Student: How can a binder grip a largely helical surface where greasy side chains lie among charged and polar ones? Our target is an antitoxin Xre/MbcA/ParS-like toxin-binding domain-containing protein from Pollutimonas, and our binder is a nanobody.

Target sequence: MDPIERILVVQHGIEAENFTNVAQSMRLSKERVAAILGMGASTLDRKIQTKKLLTTDQSERLVATAKLIGQVQTMVEESGDPKGFDAAQWFATWLDKPLSALGGHKPAEIMNTAEGRELVSKLLSTAQSGAYV

Starting nanobody: QVQLQESGGGLVQAGDSLRLSCTTSGSTRILQEMGWFRQAPGEEREFGASILSVGLSIYADSVKGRFTISRDNAKNTVYLQMNSLKAEDTAVYYCAARRDPFSTILSVDVYWGQGTQVTVSS

Tutor: It must cover the greasy parts while giving buried polar groups a partner. Every structure and every gain or loss in binding here is a computed prediction, unchecked by measurement. Numbering is sequential along each chain, not an antibody scheme. Mutated residues are the binder's, and the residues they touch are the target's.

Student: The first trial is G55N/L56S/S103H. In CDR2, L56 nestles against target I14, N18, V22, L62 and V63, while G55 grazes N18 and N21. In CDR3, S103 brushes S121. What happens?

Tutor: It ranks far worse, with no reliable pose, and is dropped. Serine probably cannot cover that mostly hydrophobic patch, though any of the mutations could contribute.

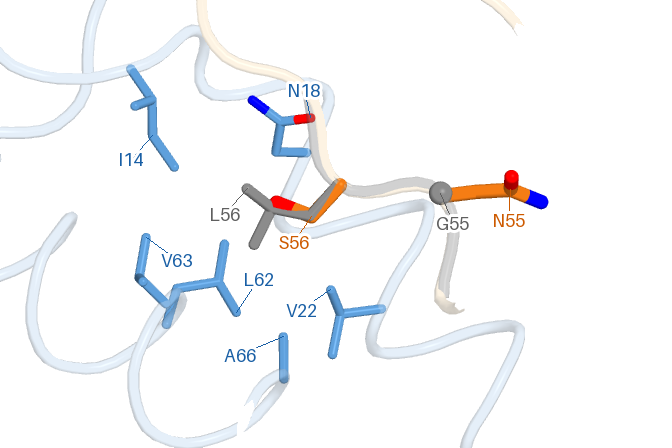
L56S and G55N laid onto the earlier pose near I14, N18, V22 and L62, with old side chains gray, new ones orange and target residues blue. In every panel, a dashed line is a polar contact in that particular model; some don't hold up in repeat predictions, and the text doesn't count them.

Student: And L56Y/S57R/R98G? Beside L56, S57 hydrogen-bonds to N18, while R98 in CDR3 lies against I4 and bonds to its backbone.

Tutor: This is predicted to be severely damaging, so the starting design stays. No dependable pose emerges. Crowding CDR2 and removing the arginine at 98 are both plausible causes.

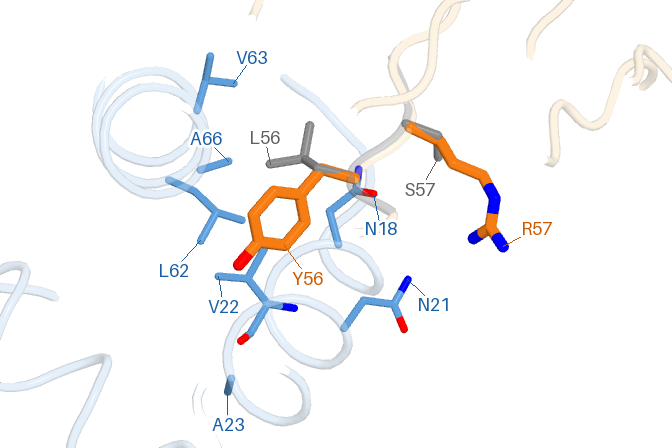
L56Y and S57R laid onto the earlier pose near target N18, V22 and L62.

Student: What about S57T alone, at that hydrogen-bonding contact with N18?

Tutor: It ranks better and becomes the best design so far. Threonine keeps the bonds to N18, and its branching may steady the strand. Elsewhere, binder Q32 gains a hydrogen bond to T74, although L56 leaves V22.

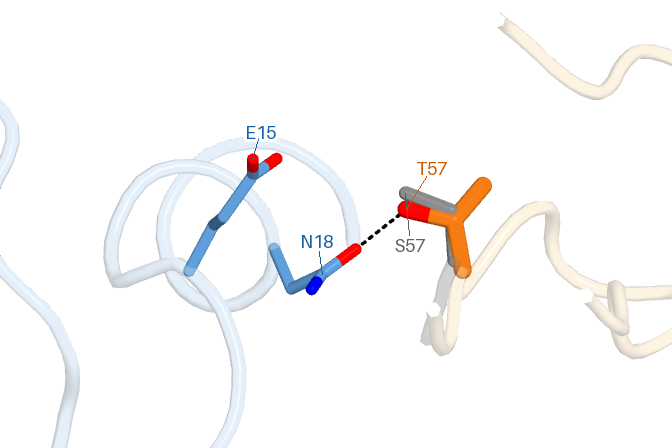
S57T beside target E15 and N18.

Student: Next is L52Y/T104S/V110I. L52 in CDR2 only skims V63, A66 and K67. In CDR3, T104 has no lasting contact and V110 rests on I4.

Tutor: The modelled interface improves, and all three carry forward. Y52 lies against the residues leucine skimmed, so the larger ring may fill a gap, though its share isn't isolated. S104 stays free, I110 just brushes D2, and binder Q32 loses its bond to T74.

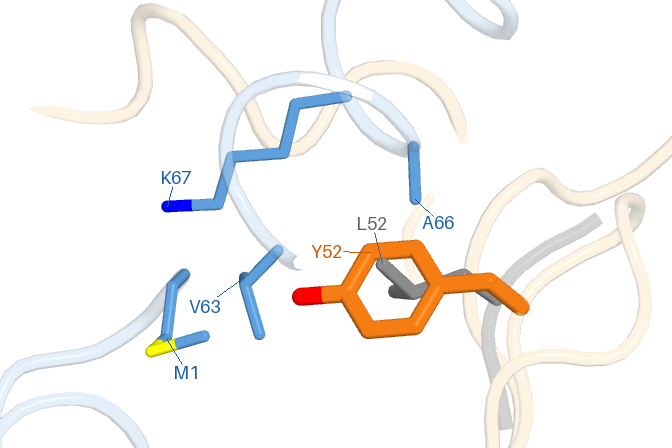
L52Y with target V63, A66 and K67.

Student: R29F/L106V? R29 in CDR1 leans on E77 and forms a salt bridge with E78. L106 has no consistent partner.

Tutor: The pair comes out ahead in the prediction and is kept. F29 rests on E77, and V106 grazes D2. The bridge to E78 goes, but binder R99 now pairs with E77, which may compensate.

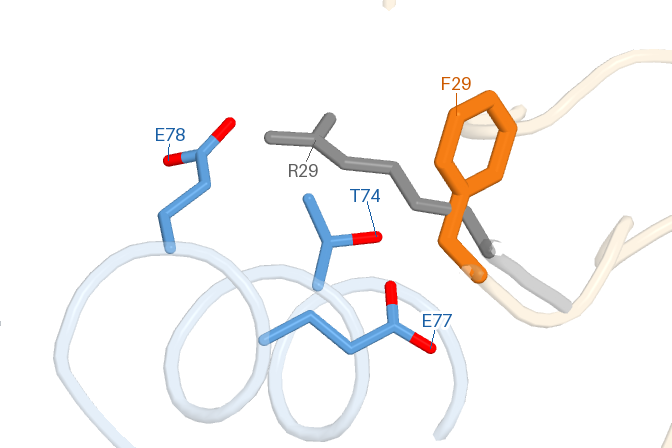
R29F near target T74, E77 and E78.

Student: How does Y52I/Y59W/R99Y fare? Y52 covers A66 and K67, Y59 touches E15, and R99 has that salt bridge.

Tutor: It falls far behind in the prediction and is discarded. Without a trustworthy pose, I can only suspect the loss of the ring at 52 or the charge at 99.

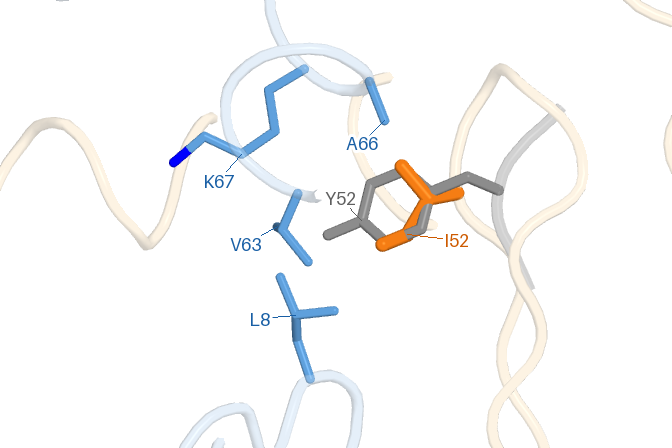
Y52I near target V63, A66 and K67.

Student: Then L56Y/R99H? L56 currently touches I14, N18, V22, L62, V63 and A66, and R99 pairs with E77.

Tutor: The modelled interface deteriorates sharply, so neither stays. The pose shifts, with Y56 reaching only N18 and A66, and H99 offers E77 a hydrogen bond instead of a salt bridge. Tyrosine may be too bulky for the patch, while histidine is mostly uncharged.

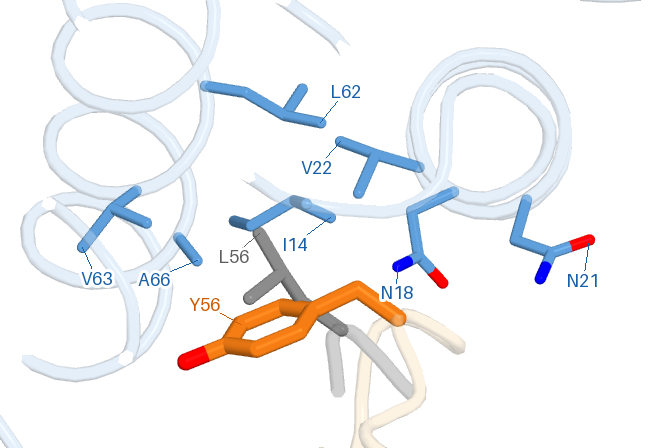
L56Y among target I14, N18, V22, L62 and A66.

Student: What of L56I/F102S? L56 sits in the same patch, and F102 in CDR3 lies on K67, L68 and S121.

Tutor: This is predicted to be advantageous and becomes the best design so far. I56 still covers N18, V22, L62 and V63. S102 finds different partners, making a backbone hydrogen bond to Q71, touching T74 and M75, and bonding to E78. Binder Q32 also bonds to G70 and T74. A small polar residue may let CDR3 settle along this helix, though the two mutations share the credit.

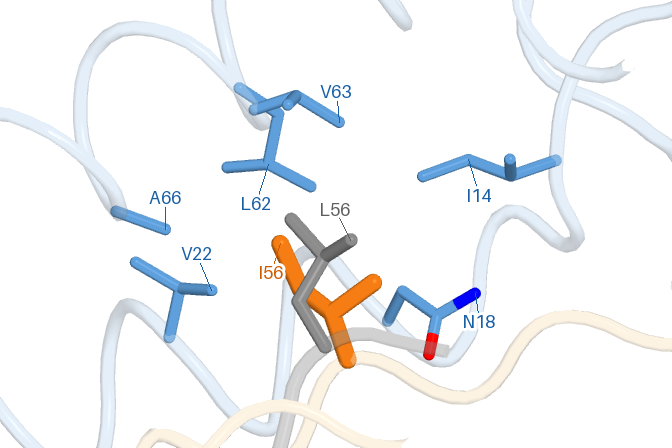
L56I among target N18, V22, L62 and V63.

Student: Now S50Y/P101N/S103Q. S50 in CDR2 has no regular contact, P101 skims Q71 and T74, and S103 skims Q71 and S125.

Tutor: It ranks better, and all three are retained. Y50 reaches L8, Q103 hydrogen-bonds to Q128, and N101 remains peripheral. Binder framework residue F47 also settles on L8 and H12. The added reach probably outweighs some lost packing and binder E33 approaching the like-charged E5.

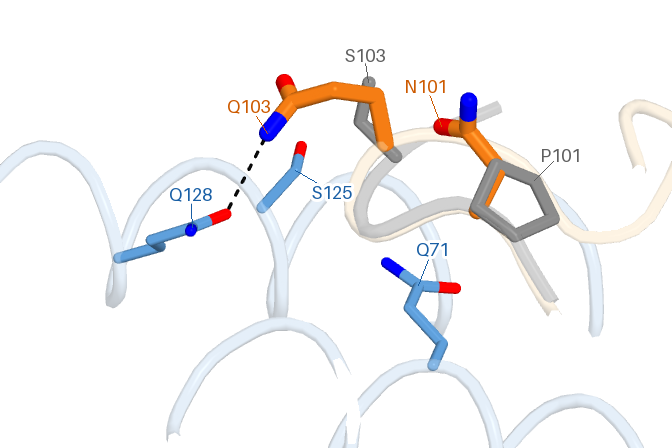
S103Q and P101N near target Q71, S125 and Q128.

Student: T57S/S102T/S104P? T57 bonds to N18 through its backbone, S102 engages Q71, T74, M75 and E78, and S104 brushes Q71 and S121.

Tutor: That ranks worse and is set aside. S57 keeps its bond and P104 touches K122, but T102 trades the bond to E78 for one to S125. Binder Q103 loses Q128, and I105 leaves K67 and L68. Proline may distort the loop, and the trial also undoes the favorable S57T.

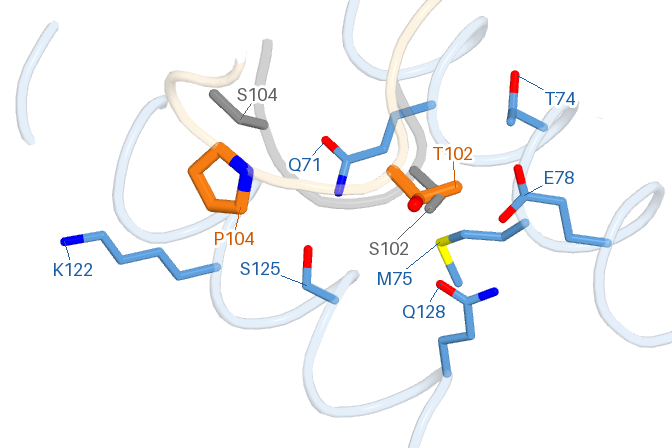
S102T and S104P near target Q71, E78, K122 and S125.

Student: And Q32N/V54T/R98K? Q32 in CDR1 bonds to T74 and the G70 backbone. V54 in CDR2 has a backbone bond to S25 and touches A66 and I69. R98 pairs with D2 and lies on I4, near the like-charged K67.

Tutor: These are predicted to be strongly deleterious, and none is kept. N32 touches G70 without either hydrogen bond, T54 loses S25, and K98 keeps D2 but leaves I4. Even conservative swaps may spoil the fit, with asparagine perhaps too short.

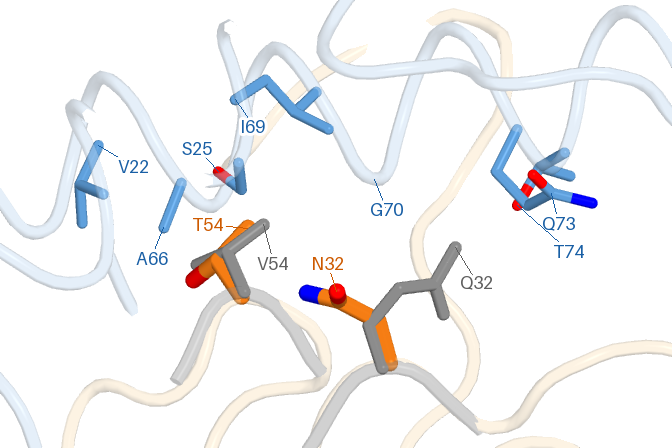
V54T and Q32N near target S25, A66, I69, G70 and T74.

Student: What about Q32H/I105V? Q32 has those same bonds, while I105 in CDR3 rests on K67 and L68, with a backbone bond to K67.

Tutor: The pair ranks far worse and is dropped. H32 bonds to the A66 backbone instead, V105 loses steady contact, and binder D100 leaves G70 and T74. Glutamine's flexible amide and isoleucine's extra carbon may both help seat these loops.

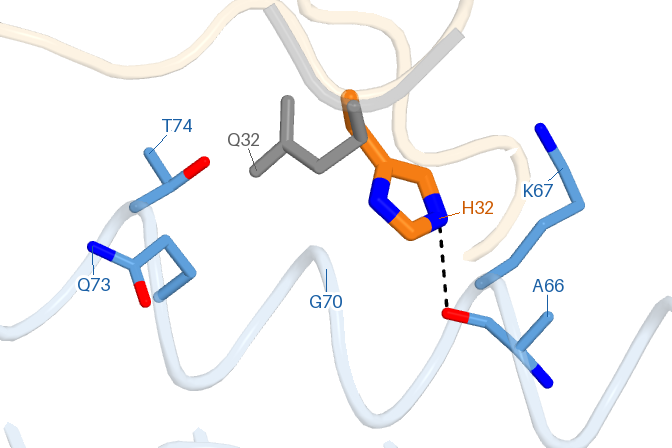
Q32H near target A66, G70 and T74.

Student: G55S/I56M? G55 now makes a backbone bond to N21, and I56 touches I14, N18, V22 and L62.

Tutor: It comes out behind in the prediction, so the best design so far stands. S55 keeps the bond, and M56 exchanges I14 for V63. Binder V54 leaves A66, and Q32 loses its bond to G70. These modest changes explain little, though the turn may prefer glycine's backbone freedom.

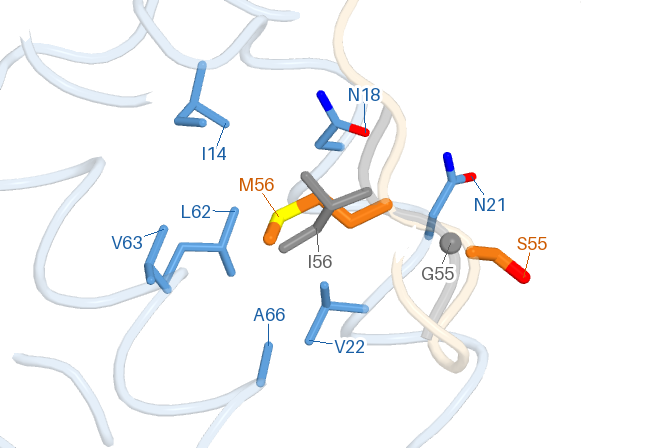
I56M and G55S near target I14, N21, V22 and V63.

Student: How about I58Q/S102M? I58 in CDR2 covers L8 and I14, and S102 sits by Q71, T74 and M75, bonded to E78.

Tutor: The modelled interface deteriorates greatly, and both are discarded. Q58 adds hydrogen bonds to the L8 and G13 backbones, but puts a polar group on greasy residues. M102 loses M75 and the bond to E78, and binder F29 and I30 lose contacts too. The longer side chain may displace the loops.

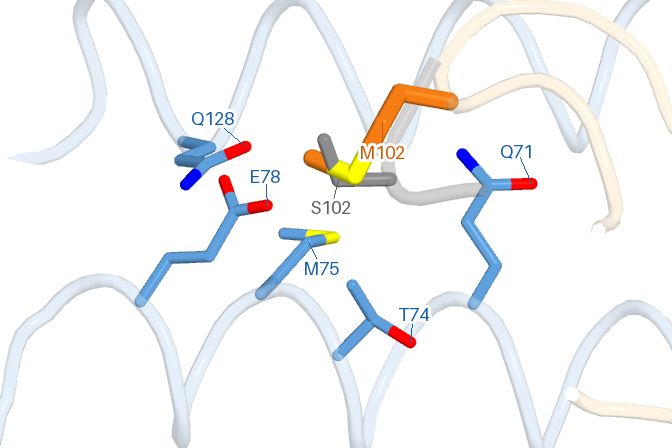
S102M near target Q71, T74, M75 and E78.

Student: G55R/I56Q, at the backbone bond to N21 and the patch around V22?

Tutor: It is predicted to be highly damaging and isn't kept. R55 preserves the bond, but Q56 touches only N18 and L62, abandoning I14 and V22. An amide probably suits this patch poorly, and losing glycine may add strain.

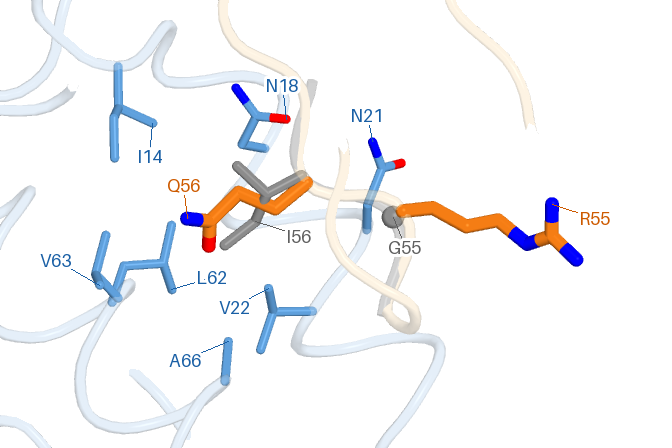
I56Q and G55R near target I14, N21, V22 and L62.

Student: Then R99F/S102K, where R99 pairs with E77 and S102 bonds to Q71 and E78?

Tutor: This ranks far worse and is dropped. Neither new residue holds a steady contact, and binder V54 and G55 lose their backbone bonds. Phenylalanine cannot form the salt bridge, and lysine may be too long for the serine's place, despite the nearby acid.

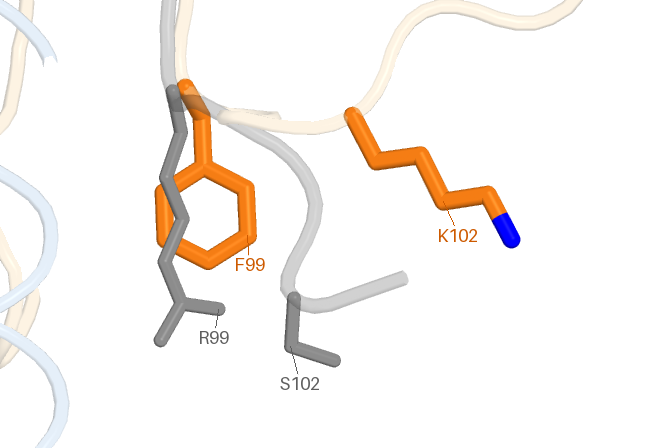
S102K and R99F, with the old binder laid onto the new pose and no target residue close enough to draw.

Student: V54H/R99Q/S102T? V54 touches S25, A66 and I69, R99 pairs with E77, and S102 bonds to Q71 and E78.

Tutor: It lands far behind in the prediction, so nothing carries forward. H54 retains only I69, Q99 has no stable partner, and T102 again bonds to S125 in place of E78. Extra bulk at 54 and lost charge at 99 could both contribute.

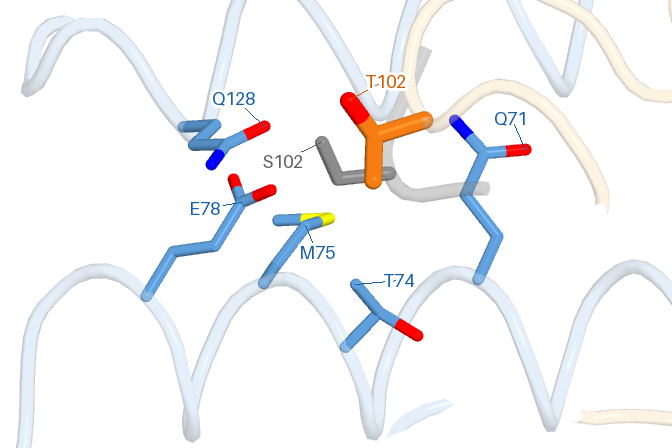
S102T near target Q71, T74 and E78.

Student: And R99S/I105T, replacing the partner of E77 and the residue resting on K67 and L68?

Tutor: The pair is predicted to be very deleterious and is discarded. Both new residues lose steady contact, and binder Q32 loses its hydrogen bonds. Small polar side chains probably replace neither arginine's charge nor isoleucine's greasy surface.

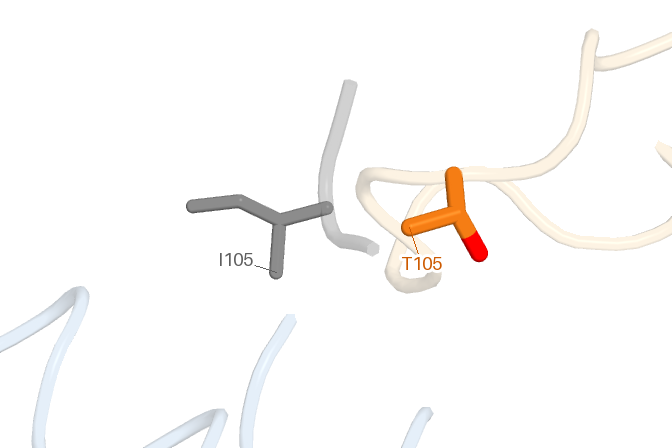
I105T, with the old binder laid onto the new pose and no target residue near enough to draw.

Student: Which design is best overall?

Tutor: The one carrying R29F/S50Y/L52Y/L56I/S57T/P101N/F102S/S103Q/T104S/L106V/V110I. It ranks far better than the start, and its interface is predicted with confidence.

Final nanobody: QVQLQESGGGLVQAGDSLRLSCTTSGSTFILQEMGWFRQAPGEEREFGAYIYSVGITIYADSVKGRFTISRDNAKNTVYLQMNSLKAEDTAVYYCAARRDNSQSIVSVDIYWGQGTQVTVSS

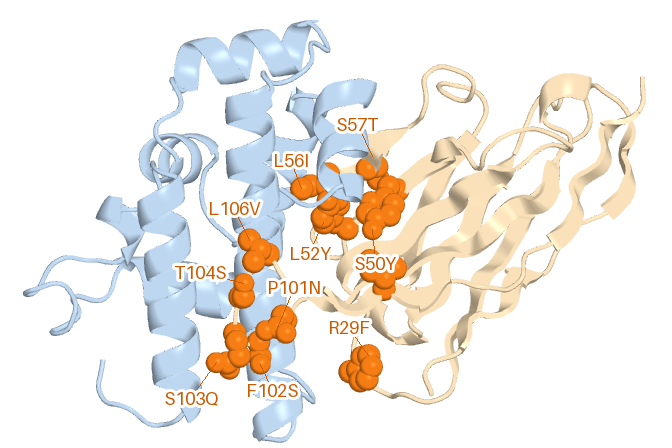
The final complex, with the target pale blue, the binder pale orange and side chains that differ from the start as orange spheres.

Student: So what does this target want from a binder?

Tutor: In CDR2, the predictions favor leucine or isoleucine at 56 against target I14, V22 and L62, flanked by glycine at 55 and threonine at 57, which bond to N21 and N18. They favor hydrophobic V54 and I58, and tyrosines at 50 and 52 covering target L8, V63 and A66.

Along the target helix running through K67 to E78, they favor binder Q32 for hydrogen bonds, R99 to pair with E77, a small serine at 102 and isoleucine at 105. At the edges, binder R98 meets D2 and I4, and Q103 reaches Q128.

Most mutations came in groups, so only S57T has individual credit. Still, the predictions argue against polar or aromatic residues at 56, any side chain at 55, shortening 32 or 105, enlarging the serine at 102, and giving up the positive charge at 99.